# Designing a minibinder for an Algoriphagus sigma factor

The target is an RNA polymerase sigma-70 factor of the ECF subfamily from Algoriphagus, possibly a single domain of it.

Target sequence: MTAEQIIAGVKAKDRLTTEYLYKKYSKALYTVVCRIISNKQIAEEVFHDSFINITRKIQSEYVHDGHFYTWMANICRKFAKEKNKS

Starting minibinder: SDEDELLKASREIFKLFRELRKQGLSPEEIKKILKEEMEKRVSNEALYYLLFSIIVNFLEMVMNDDDGDDSIKSAEEIERKLLEEEEEEEED

Folding the sequences together gives this model.
Amino acid sequence: MTAEQIIAGVKAKDRLTTEYLYKKYSKALYTVVCRIISNKQIAEEVFHDSFINITRKIQSEYVHDGHFYTWMANICRKFAKEKNKS
Amino acid sequence: SDEDELLKASREIFKLFRELRKQGLSPEEIKKILKEEMEKRVSNEALYYLLFSIIVNFLEMVMNDDDGDDSIKSAEEIERKLLEEEEEEEED
């Protein structure tokens, strides 16, 4: 599936597309969080919250510009940095 | 709203996941319990499937991760390929 197809399916709340998004991107996005947060338990929590926020933003405001993975990774970095400061 | 329901259910289910993991339950036992608890908390069918998909696949990643060196190297390789895919998409 292309990024555009994934985005359209997530907007439609399609279960199979949401699973594809997770399976394709989750390992890379989790590694992004782990680069910032060393505690494995906290990194898991931050990644989980980040992924939910990503799906919500796809459904509400995201406009695809060709940088889909980078956009998601930036959200993960933002969540991880905020967690480290609290 | 749908957003509030999803966030509330997600946090409660993730907390339960952590408790069950500490008890040493198998991935299959954890999946069964989490599915039952999600059915009690999420009334919107589309939100249920979204939450279920996220948690089940996250459980598989965490529970089946070897904690080894190969897992980290594999994830970094996946990221490189995803970035290359983005660059190829823009070239046309």

All structures and binding outcomes described here were computed, not measured.

## The faces of helices 1 and 3

The first mutant, Asp2Glu + Ile54Met + Asp67Glu + Asp69Pro, was a better predicted binder than the starting design. In helix 3, the binder's Ile54 had met only target Phe51, whereas the longer, flexible methionine also reached Tyr22, His48 and Ile52. Binder Glu2 gained a salt bridge to target Arg56, Glu67 lost one to target Lys40, and Pro69 made no lasting contact. No single edit could be credited, and all four entered the reference, the best design so far.

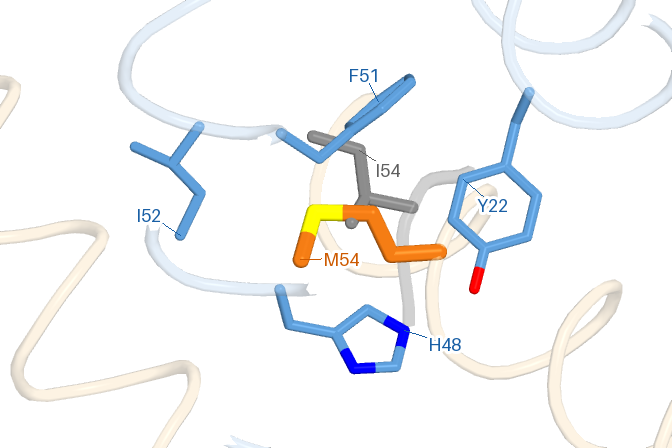
Ile54Met, with the binder's old side chain in gray, its new one in orange, and target Tyr22, His48, Phe51 and Ile52 in blue. These views use one predicted model apiece and draw its polar contacts as dashes; the description keeps to bonds found in a majority of the models.

Arg18Leu, in helix 1, weakened predicted binding. Both side chains lay against target Gln41, but only arginine could form a salt bridge with target Glu44. This acidic patch probably suited a positive charge better than a hydrocarbon, and Arg18 stayed.

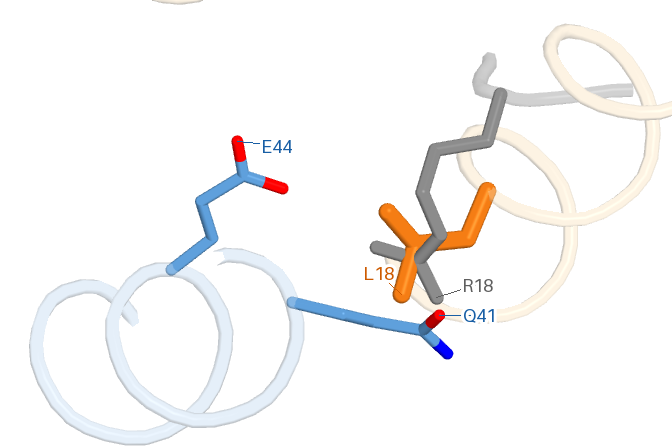
Arg18Leu beside target Gln41 and Glu44.

## Helix 4 and the charged contacts

Glu2His + Glu79Asp gave a poorer predicted binder and was discarded. Histidine gave up the salt bridge to target Arg56. In helix 4, the shorter Asp79 kept its hydrogen bond to target Tyr69 but no longer paired with target Arg35, which binder Glu76 engaged instead. Either edit could have been responsible.

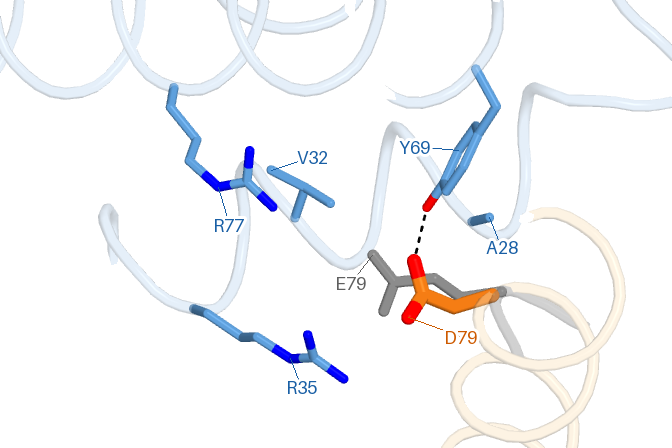
Glu79Asp near target Arg35 and Tyr69.

Glu3Arg + Arg11His + Glu79Arg + Glu86Lys was predicted to be strongly deleterious, and the complex could not be modelled reliably. In the reference, binder Glu3 lay against target Arg56, Arg11 paired with target Glu45 and Asp49, Glu79 paired with target Arg35, and Glu86 hydrogen-bonded to the target backbone around Phe68. Reversing three negative charges plausibly upset this arrangement, although no one edit could be blamed.

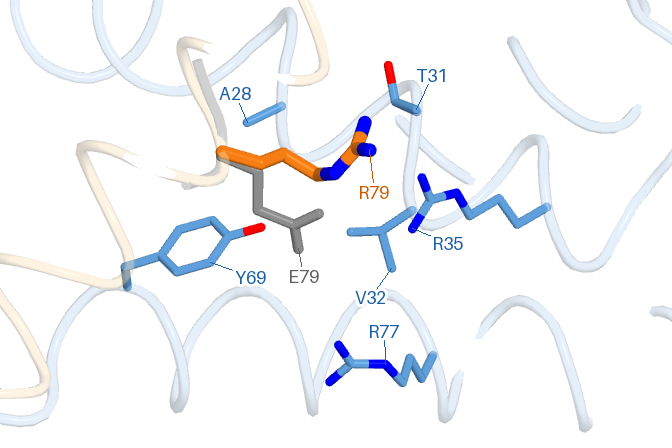
Glu79Arg near target Thr31, Arg35 and Tyr69.

With Leu50Ile + Glu79Lys, predicted binding was weaker, so the reference stood. The binder's Ile50 still touched target Thr55 but lost Phe51. Lys79 placed a positive charge near target Arg35, where glutamate had formed a salt bridge, and dropped the hydrogen bond to target Tyr69. Repulsion and looser packing may both have contributed.

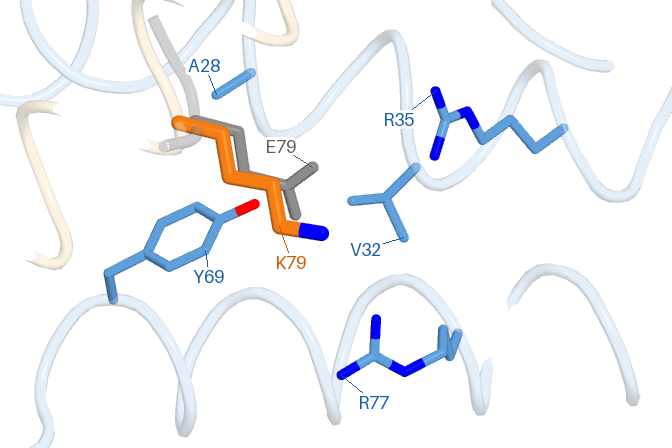
Glu79Lys near target Arg35 and Tyr69.

## Helix 3 and its neighbors

Tyr49Trp was predicted to be neutral and was not adopted. Tryptophan rested against target Arg15 as tyrosine had, but without the hydrogen bond, which therefore seemed dispensable.

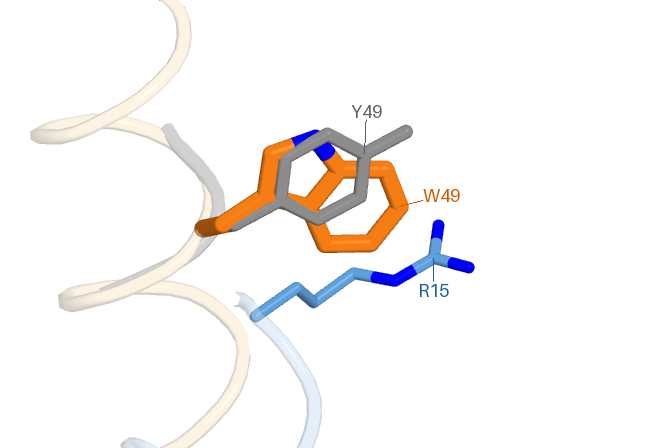
Tyr49Trp beside target Arg15.

The mutant Tyr49Leu + Ile78Lys was a poorer predicted binder and was set aside. Leucine kept contact with target Arg15 but offered neither a hydrogen bond nor an aromatic face for the arginine to lie on. Binder Lys78 shifted from target Lys27 to Lys24 and hydrogen-bonded to its backbone. Losing the ring or adding positive charge among lysines could each explain the result.

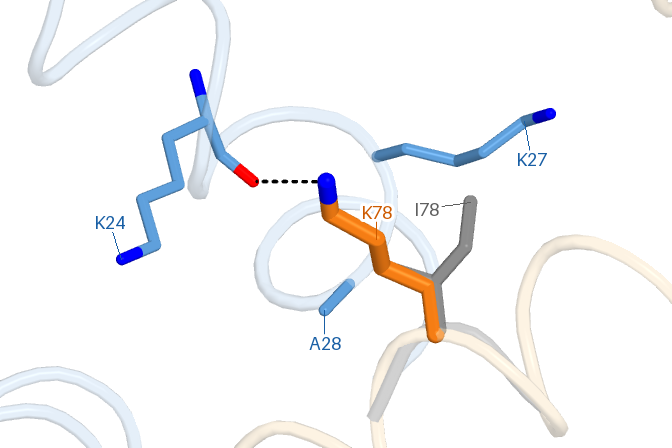
Ile78Lys near target Lys24, Lys27 and Ala28.

Ser53Met strengthened predicted binding and joined the reference. The small serine had touched only target Glu19, while methionine extended across Thr18, Glu19 and Tyr22. Binder Leu50 lost its contacts with target Phe51 and Thr55, but the added nonpolar coverage apparently outweighed that loss.

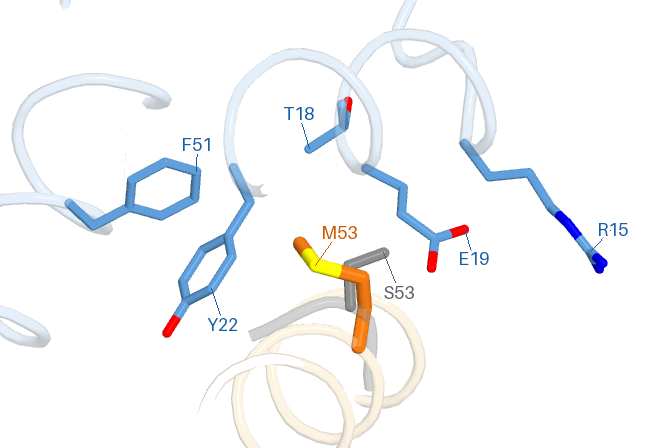
Ser53Met among target Thr18, Glu19 and Tyr22.

Glu3Thr + Glu79Asp left predicted binding about the same and was not kept. Threonine lost the hydrogen bond to target Asn53, and binder Glu2 lost its salt bridge to target Arg56. Asp79 again held target Tyr69 while releasing Arg35. Both salt bridges had also vanished in Glu2His + Glu79Asp, so their loss alone did not explain that earlier decline.

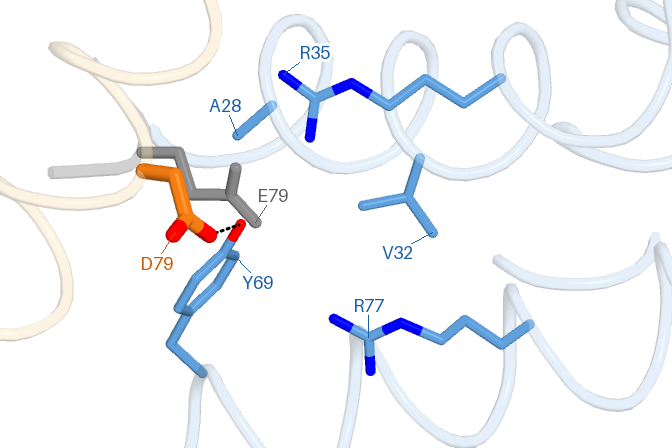
Glu79Asp near target Ala28, Arg35 and Tyr69.

Tyr49Trp + Leu82Ile was predicted to be beneficial and became the reference. The binder's Trp49 now reached target Thr18 as well as Arg15. In helix 4, Ile82 kept leucine's contacts with target Tyr25 and Tyr69 but left Lys24, while binder Glu76 took over target Arg35 from Glu79. Tryptophan had been neutral before Met53 was present, so the gain could have come from Ile82, from tryptophan's new surroundings, or from both.

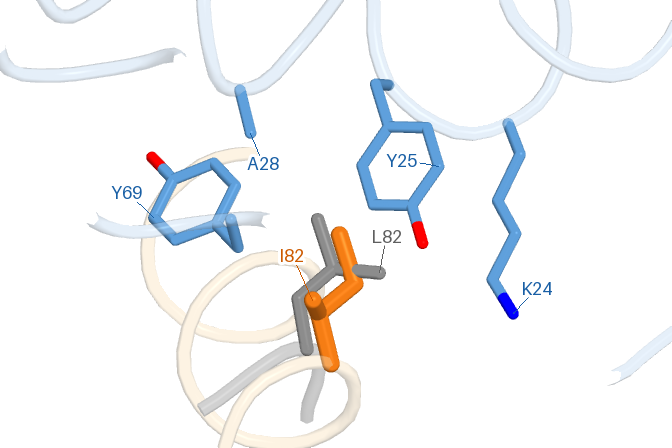
Leu82Ile beside target Lys24, Tyr25 and Tyr69.

Predicted binding was weaker for Ala46Asp + Met54Leu, which was dropped. Binder Asp46 gained a salt bridge to target Arg15, and Leu54 touched the same target residues as methionine: Tyr22, His48, Phe51 and Ile52. These contacts did not account for the decline.

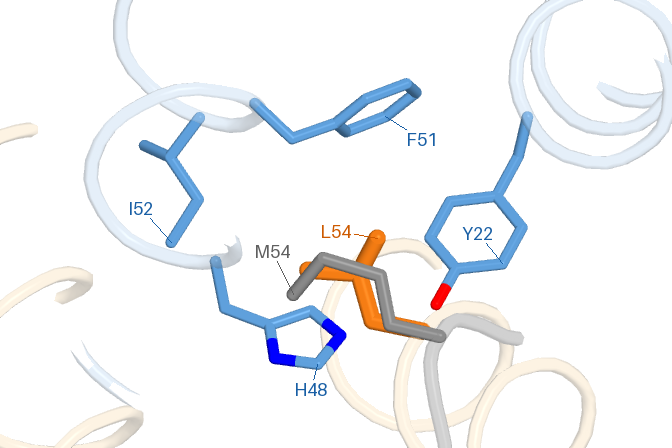
Met54Leu among target Tyr22, His48, Phe51 and Ile52.

## The loop and the surrounding helices

Glu45Pro + Asp65Glu + Glu67Ser + Ile78Ala was predicted to be neutral, leaving the reference unchanged. The binder's position 45 only grazed target Arg15 with either residue. In the loop, Glu65 preserved aspartate's salt bridge to target Lys27, and Ser67 gave up a marginal contact with target Lys40. Ala78 no longer reached target Lys27, suggesting that a large side chain was not essential there.

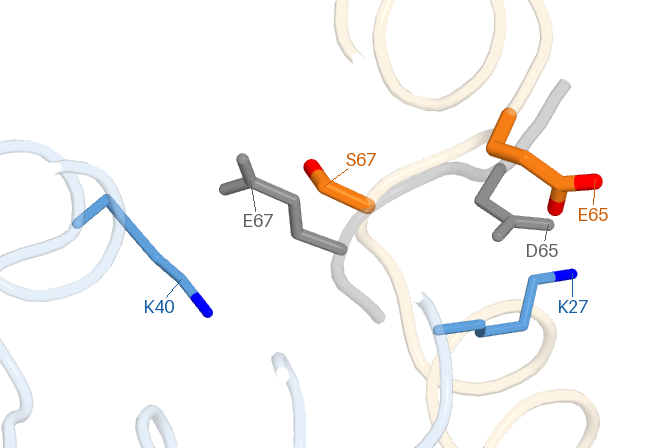
Asp65Glu and Glu67Ser near target Lys27 and Lys40.

Arg11His + Leu50Phe produced a better predicted binder, and both edits were carried forward. Histidine exchanged arginine's salt bridges to target Glu45 and Asp49 for contact with both and a hydrogen bond to Asp49. Where binder Leu50 had only brushed target Thr18 and Phe51, the larger phenylalanine settled against both and against Thr55. Better filling of this space was a plausible cause, but neither edit was tested alone.

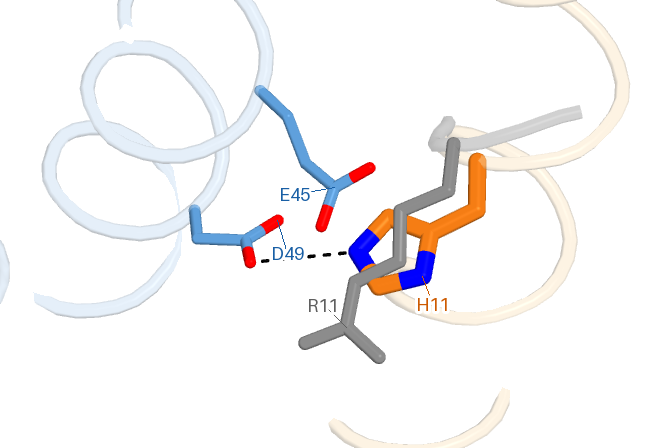
Arg11His beside target Glu45 and Asp49.

Phe58Ile + Ala75His + Glu76Asp + Glu79Tyr made predicted binding much weaker, yielded no dependable model of the complex, and was rejected. Binder Phe58 had contacted target Tyr30, Glu44 and His48, and the small Ala75 had sat against target Lys27 and Thr31. Binder Glu76 and Glu79 had held target Arg35 and Tyr69, respectively. Removing a central ring while adding bulk to helix 4 may have spoiled the fit.

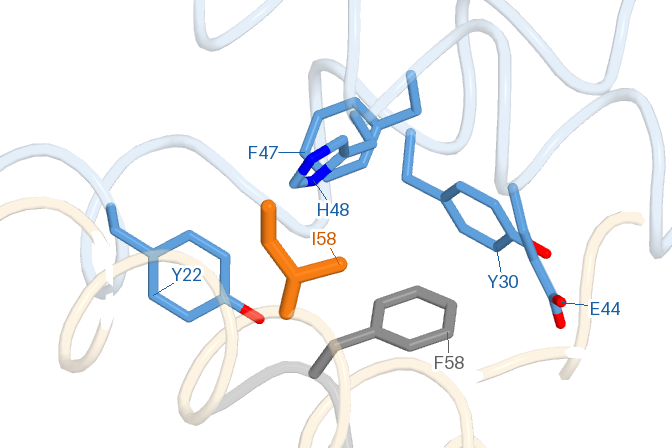
Phe58Ile among target Tyr30, Glu44 and His48.

Leu7Ile + Ser74Thr made little difference to predicted binding and was not retained. The binder's Ile7 kept target Ile52 but lost Asp49, and position 74 made no lasting contact with either side chain. Both conservative changes seemed to be tolerated.

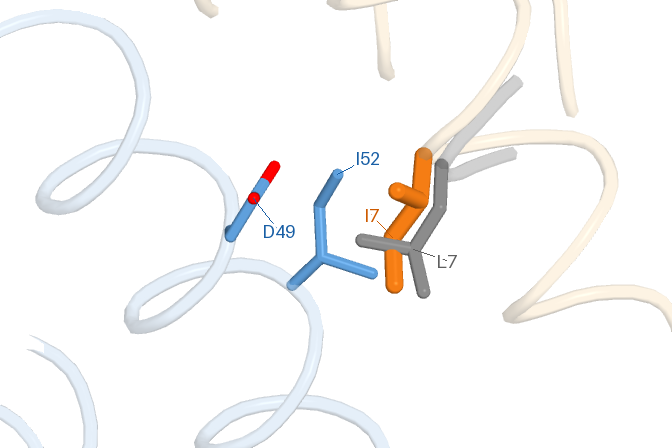
Leu7Ile beside target Asp49 and Ile52.

Ala75Gly was predicted to be neutral, and alanine stayed. Removing the methyl group left only glancing contact with target Lys27, Ala28 and Thr31, so that group probably contributed little.

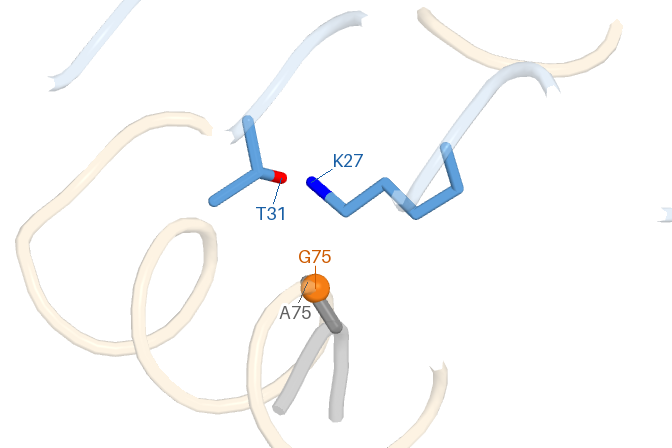
Ala75Gly beside target Lys27 and Thr31.

## What the target asks of a binder

The best design, a far better predicted binder than the start, carried Asp2Glu + Arg11His + Tyr49Trp + Leu50Phe + Ser53Met + Ile54Met + Asp67Glu + Asp69Pro + Leu82Ile.

Final sequence: SEEDELLKASHEIFKLFRELRKQGLSPEEIKKILKEEMEKRVSNEALYWFLFMMIVNFLEMVMNDDEGPDSIKSAEEIERKILEEEEEEEED

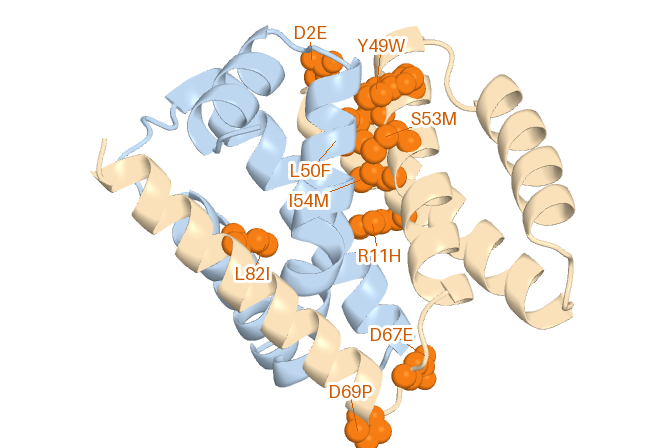
The final complex, with the target in pale blue, the binder in pale orange, and side chains that differ from the start as orange spheres.

The predictions favored large nonpolar side chains along binder helix 3. Met53, covering target Thr18, Glu19 and Tyr22, had the clearest support as the only gain from a lone edit. Phe50 and Met54 around target Phe51, and Trp49 against target Arg15, arrived in beneficial combinations. Binder Phe58 and Met61 extended this face to target Tyr30, though neither was tested alone.

On either side, the predictions favored complementary polar groups. Binder helix 1 suited Arg18 near target Glu44, and histidine or arginine at position 11 near target Asp49. Helix 4 suited acids at positions 76, 79 and 86, facing target Arg35, Tyr69 and the nearby backbone, with nonpolar Ile82 against target Tyr25 and Tyr69. Individual salt bridges were often expendable, and binder positions 7, 67, 74 and 75 tolerated modest changes.

The predictions argued against leucine at binder position 18. Less certainly, because these edits came in groups, they disfavored positive charge at positions 78, 79 and 86, loss of the aromatic rings at 49 and 58, and added bulk at 75 and 79.